The starting design was an antibody Fv set against a mostly helical patch of bacterial large ribosomal subunit protein uL11.

Target: MSGKDTVRMTLELEAGNASVAELGKMLGQVGLNIREVKRAYDEATASQRGDIVPVVVTVEPDRSYRLRYKTPPTAFLIRKALGRKGSDRPGHEAAGELDQRRLREIAQRKLPDLNTSDVEAAMRMIAGTARSMGVTIAPT

Starting design: VH: QITLKESGPTLVKPTQTLTLTCTVSGFSLTDYEVNWIRQPPGKALEWLGVIFPDGLKVYNAAFMSRLTITKDNSKNQVVLTMNNMDPVDTATYYCARSGESEYLGLFDYWGQGTLVTVSS VL: DIQMTQSPSSLSASVGDRVTITCKASQDIVKYLAWYQQKPGKAPKLLIYDASTRQTGVPDRFSGSGYGTDFTFTISSLQPEDIATYFCQQYYNIPLTFGQGTKLEIK

Modelled complex:
């Protein structure tokens, strides 16, 4: 970049342990200090290890930058809730069933990134995503 | 056995385009990055750029306006193209492997290099 | 860009001598410094990374030290096969940059 425009990109990284190679690949051309970005990301996301936490990187023409951390992708959270542990049927990822308690937990987690502060509305949005993945929602 | 070997013309006229091929063996281009580095006579090595396993590229800003790196994973070949060559671009050109995530930019295997002379 | 200043540019020493080459970075690169050996007519070879870690298969006589901006490469007892050019390289940030090299010869 010749420093003419603001550059904005979103990176999906492992919380608490961002890949230096991935940062170099995505940010190397814009001239950021890759290892400083890794340190900032890892510190900010340390409490979320085990998750993918997207970060929006905004780079100004003078090479200053800011990081805005998002919540994990909805599909990732649904897959994690369905089958990582406690599943008796390995390999049935698309046929899973999401109970109301887990649906609420995902919805509460996603609220900062949604256009609502209403958990029930968020649960309906998460349920829609789950159904598009072939996941059923358990009755109340 | 891991090897890299540079091939292409050794003499290029000013304004012409240089094309060099790095042929690799003993590892997959889908697993490792390949970098191009050059050394002008009597001067320090200069990193030119890198192509990643997924095909994304990062170039040294000093060269990016005239530099292109491409690859063909099935042929084990990485290609450097540099436009508008000038006598100051006379150098030995190397390809080198990197790619372990904690060691971005650490070159564990290099080619022997090929001298490219740019003159009328 | 991070400038790497290497000294000396050339060095002549006798077999058995202790040889020291220095590398200075224009800014703090923590430990992200490598040392390479290139023998005449051959490909460069990685000797040392992370300032002080020997690559697998590298003899114990080769060592490195340093942190931040000042780095040292040492051959504890020079051998005839150590005739080569040695260069440092930082991998703290892009663009990746190199010292100009030190040509080592045997008296």

Binder residues carry H: (heavy) or L: (light), target residues have no prefix, and numbering is sequential along each chain. CDR-H2 lay against K25, G28 and Q29, CDR-H3 reached V20, and the light chain met N33, I34 and R35. Every structure and binding outcome here was computed rather than measured.

## Step 1

L:Y91N + L:N93S changed two CDR-L3 residues. The L:Y91 backbone had hydrogen-bonded to R35, while L:N93 rested on N33 and bonded to the I34 backbone. Predicted binding was weaker than at the start. No reliable pose emerged, but serine may be too short to replace that asparagine.

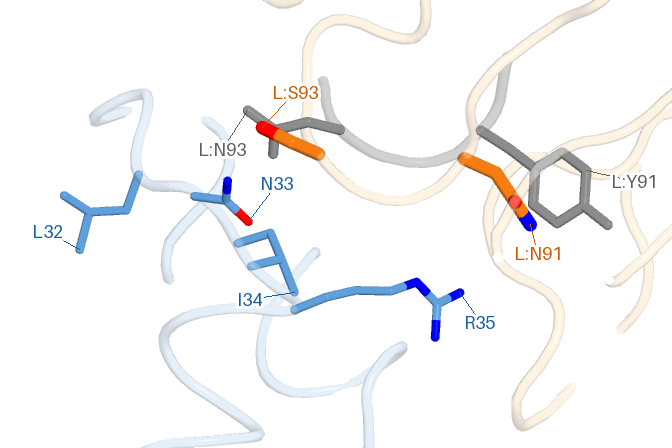
L:Y91N + L:N93S near N33, I34 and R35, with old side chains gray, new ones orange and target residues blue. Dashes in these pictures mark polar contacts in a single prediction; only those that persist from model to model count as bonds in the text.

## Step 2

L:V30K + L:N93S paired the same serine with a substitution at a position lacking steady contact. The model suggested this variant may well bind less avidly. Its placement was uncertain, leaving the shared L:N93S a suspect.

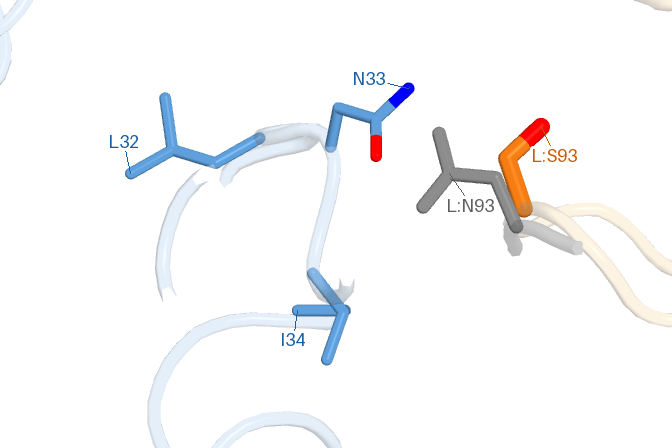
L:N93S near N33 and I34, overlaid on the earlier pose.

## Step 3

H:F52W + H:D54I + L:Y32A + L:N93S altered two residues lying against K25, the tyrosine against R35, and L:N93 again. The computed verdict was destabilizing for binding. The new contacts were unresolved, though isoleucine cannot keep the salt bridge from H:D54 to K25.

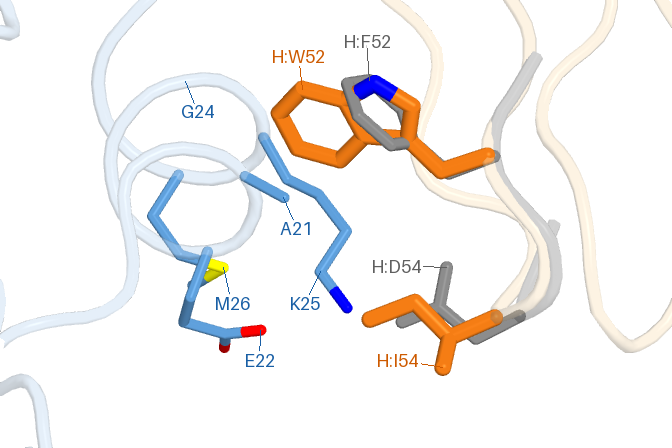
H:F52W + H:D54I near A21, G24 and K25, overlaid on the earlier pose.

## Step 4

In H:G55N + H:L56T + H:E102S + L:N93D, the glycine had no steady partner, the leucine met K25, the glutamate grazed R35 and the asparagine bonded to I34. One would expect weaker binding from this variant. It had no dependable pose, but aspartate lacks asparagine's side-chain hydrogen-bond donor, which may matter.

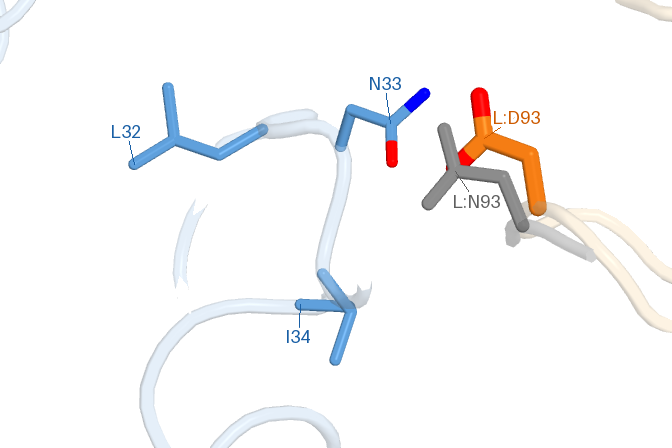
L:N93D near N33 and I34, overlaid on the earlier pose.

## Step 5

L:Y32N + L:Y92F replaced two tyrosines against R35, the second also touching N33. The variant was a weaker predicted binder and could not be placed reliably. Losing the L:Y32 ring may have left the arginine less supported.

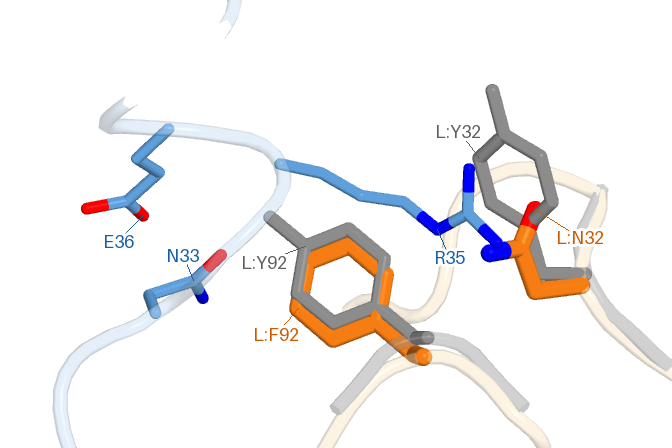
L:Y32N + L:Y92F near N33 and R35, overlaid on the earlier pose.

## Step 6

H:F52P + H:V58A + H:S101D + L:I94W changed two residues on K25, the valine also covering G28 and Q29, and two that skimmed the target near V20 and G24. Modelled binding was weaker. The geometry was unclear, though proline and alanine would offer the helix less packing surface.

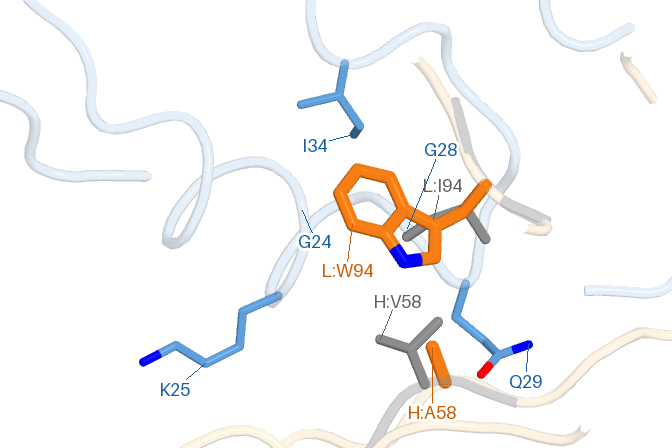
H:V58A + L:I94W near G24, K25, G28 and Q29, overlaid on the earlier pose.

## Step 7

L:Y92N + L:I94H replaced the ring against N33 and R35 and the isoleucine brushing G24 and G28. By prediction, this variant may well bind less avidly. There were no trustworthy contacts to explain why.

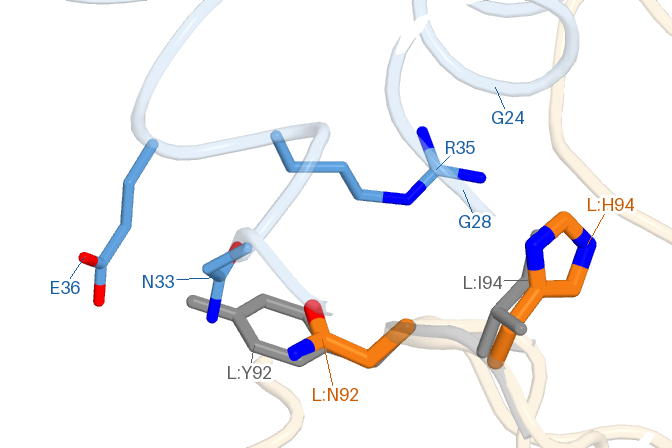
L:Y92N + L:I94H near G24, G28, N33 and R35, overlaid on the earlier pose.

## Step 8

H:L56K + L:Y92E put charges where leucine had met K25 and tyrosine had met N33 and R35. The pair was computed to stabilize binding and became the working design.

H:K56 touched K25 and M26. L:E92 lay against N33, hydrogen-bonded to it and formed a salt bridge with R39, while the H:L104 backbone gained a bond to R35. An acid plausibly suits this arginine-bearing helix, although neither substitution was tested alone.

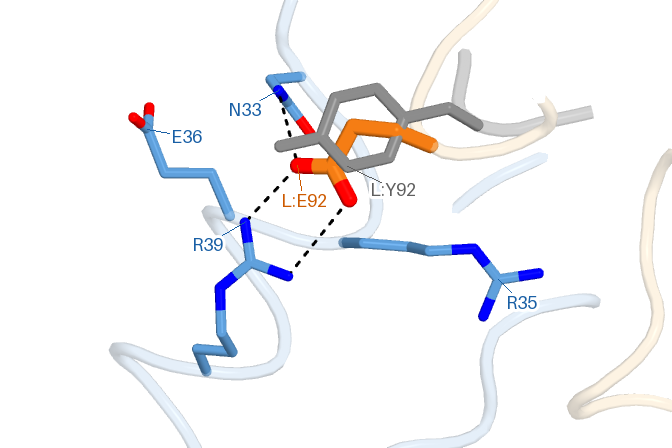
L:Y92E near N33, R35 and R39.

## Step 9

H:S101D + L:V30I + L:E92R + L:I94T reversed the charge bridging to R39 and altered faint contacts near V20, R39 and G28. One would expect far weaker binding than in the working design. No pose was convincing, but repulsion between L:R92 and R39 is a reasonable guess.

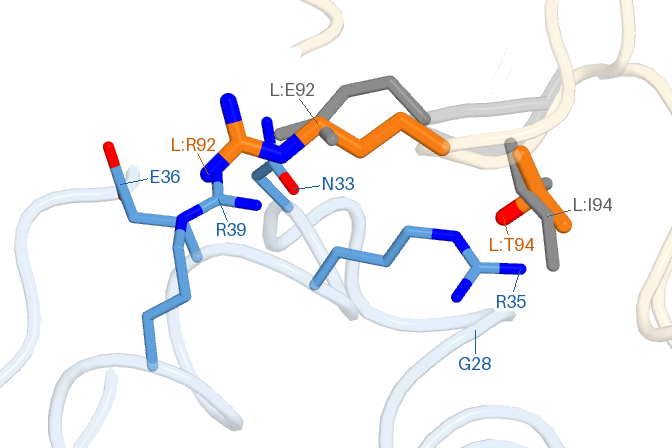
L:E92R + L:I94T near G28, N33 and R39, overlaid on the earlier pose.

## Step 10

H:F52P + H:S101D removed the ring on K25 and the serine grazing S19, V20 and A21. This was a far weaker predicted binder, with no settled pose. Proline may both forfeit the ring's packing and distort CDR-H2.

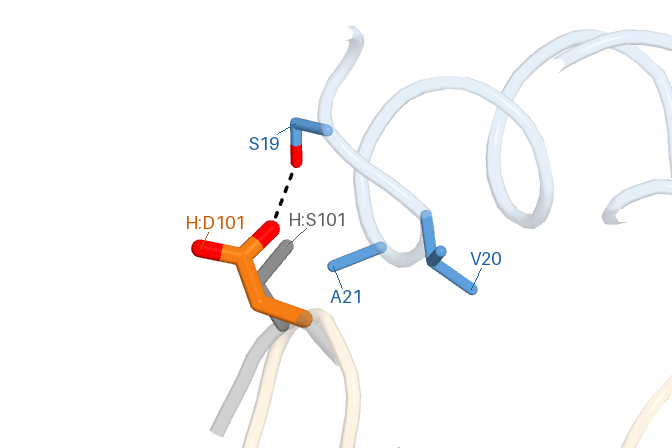
H:S101D near S19, V20 and A21.

## Step 11

H:Y59H + H:L104D changed residues whose backbones bonded to Q29 and R35, respectively; the leucine also leaned on V20. Computed binding was far weaker. Contacts could not be assigned, but burying a charge against nonpolar V20 would probably be costly.

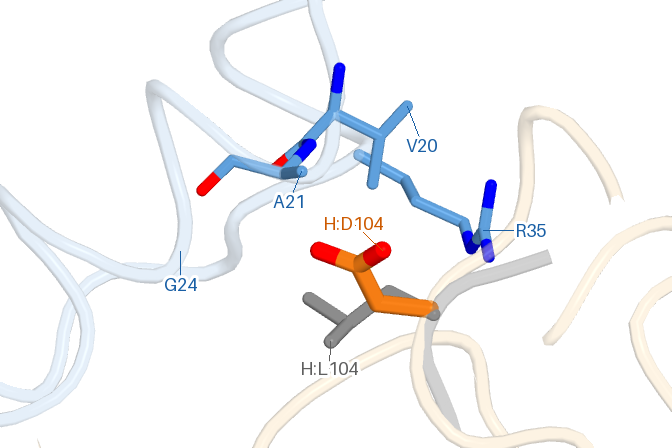
H:L104D near V20, A21 and R35, overlaid on the earlier pose.

## Step 12

H:F52V + H:K56Y + H:E102D + L:V30Y altered two neighbours of K25, a glutamate whose backbone now bonded to R35, and a valine just reaching R39. The prediction was that it may well bind far less avidly. Without a clear pose the cause stayed open, though the H:F52 ring was again missing.

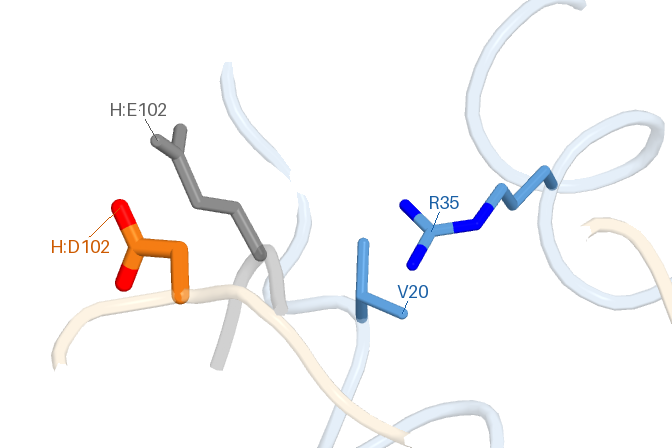
H:E102D near V20 and R35, overlaid on the earlier pose.

## Step 13

H:L104W + L:E92Q enlarged the residue on V20 and neutralized the one paired with R39. The predicted effect was stabilizing, and both were carried forward.

H:W104 spread across V20, A21 and I34, keeping its backbone bond to R35. L:Q92 lost the salt bridge but held N33 and made a backbone-to-backbone bond with R35. L:I94 settled against G24 and I34, while H:M64 left Q29. Broader nonpolar packing may have outweighed the lost charge pair.

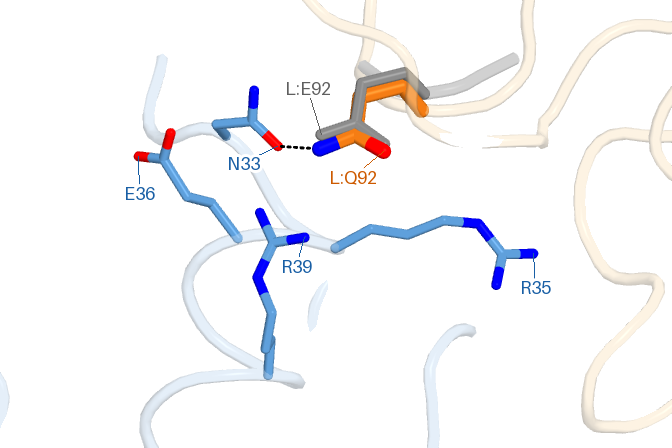
L:E92Q near N33, R35 and R39.

## Step 14

H:F52L + H:D54S + H:E102D + L:N93R changed the ring and acid at K25, along with hydrogen-bond partners of R35 and I34. One would expect this variant to bind far more weakly. Its pose was uncertain; losing the K25 salt bridge and crowding N33 with arginine could both contribute.

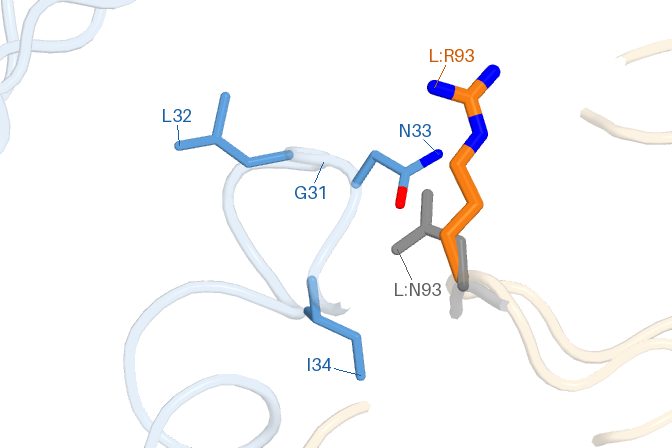
L:N93R near L32, N33 and I34, overlaid on the earlier pose.

## Step 15

H:K56N + H:S101D replaced a lysine against K25 and a serine brushing V20. The variant was an equivalent binder in the model, so the working design stayed. Both contacts persisted, and L:N93 gained a bond to the L32 backbone. This tolerance suggests that H:S101D was not the main problem in earlier combinations.

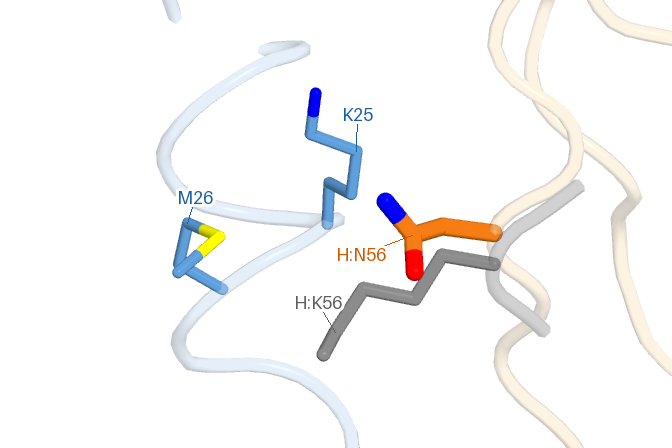
H:K56N near K25 and M26.

## Step 16

H:K56T + H:K57P + H:S101D + L:Q92E changed a neighbour of K25, two residues grazing Q29 and V20, and the glutamine holding N33 and R35. Predicted binding was stronger, and this became the working design.

L:E92 kept glutamine's contacts and restored the R39 salt bridge. The other three touched what their predecessors had, while H:F52 gained G24 and H:M64 regained Q29. The bridge is the most visible explanation, though proline might also have steadied the loop.

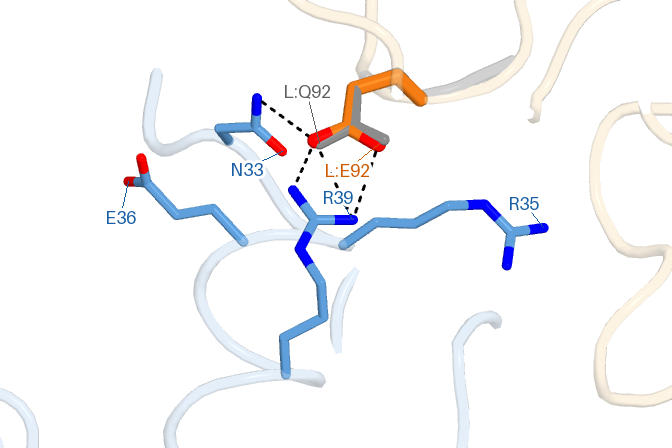
L:Q92E near N33, R35 and R39.

## Step 17

H:F52Y + H:T56S + H:Y59R + H:W104Q altered two residues on K25, the backbone partner of Q29, and the tryptophan spanning V20, A21 and I34. The variant was a far weaker predicted binder.

H:Q104 no longer reached I34, H:Y52 lost G24 and H:R59 had no steady contact, although H:S56 stayed on K25. Packing also lapsed between H:D54 and K25, H:V58 and G28, and L:I94 and I34, suggesting a general loosening.

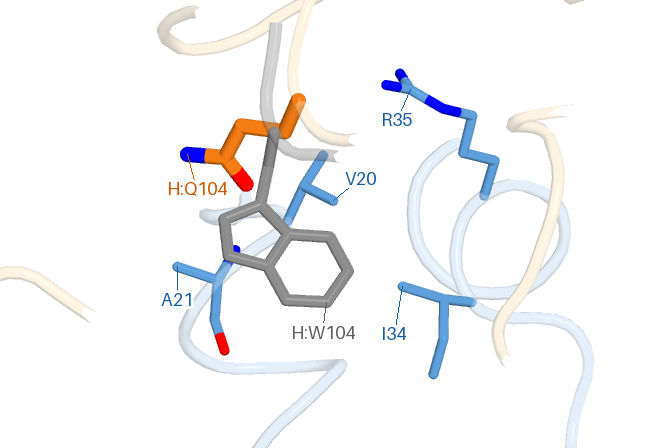
H:W104Q near V20, A21, I34 and R35.

## What the predictions favor

The step 16 design ranked best, with predicted binding far better than the start and a moderately confident interface. It differed from the start by H:L56T + H:K57P + H:S101D + H:L104W + L:Y92E.

Final design: VH: QITLKESGPTLVKPTQTLTLTCTVSGFSLTDYEVNWIRQPPGKALEWLGVIFPDGTPVYNAAFMSRLTITKDNSKNQVVLTMNNMDPVDTATYYCARSGEDEYWGLFDYWGQGTLVTVSS VL: DIQMTQSPSSLSASVGDRVTITCKASQDIVKYLAWYQQKPGKAPKLLIYDASTRQTGVPDRFSGSGYGTDFTFTISSLQPEDIATYFCQQYENIPLTFGQGTKLEIK

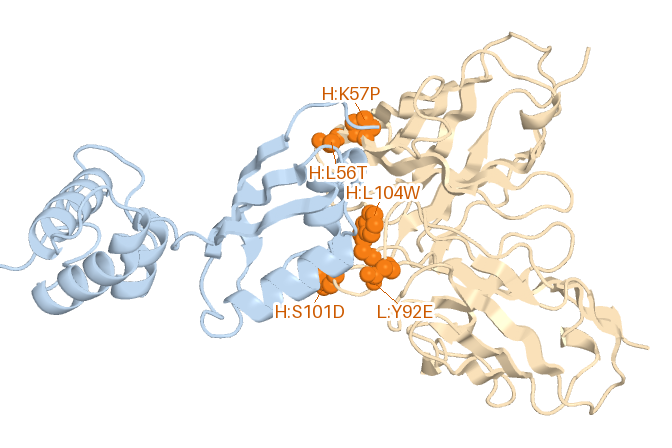
The final complex, with the target pale blue, the binder pale orange and side chains that differ from the start as orange spheres.

Because substitutions came in groups, each preference is an inference. The predictions favor a large nonpolar side chain at H:104, covering V20, A21 and I34, and glutamate at L:92, bonding to N33 and pairing with R39. They favor keeping the H:F52 ring and H:D54 acid at K25, H:V58 beside G28, L:Y32 against R35, the L:N93 amide at the I34 backbone and nonpolar L:I94 against G24 and I34. Backbone bonds to Q29 and R35 complete the interface, so loop shape probably matters too.

H:56 accepted several polar side chains, and H:101 tolerated an acid. The predictions argue against a positive charge at L:92, aspartate or glutamine at H:104, and replacing H:F52 or L:N93, since every variant that did so ranked lower.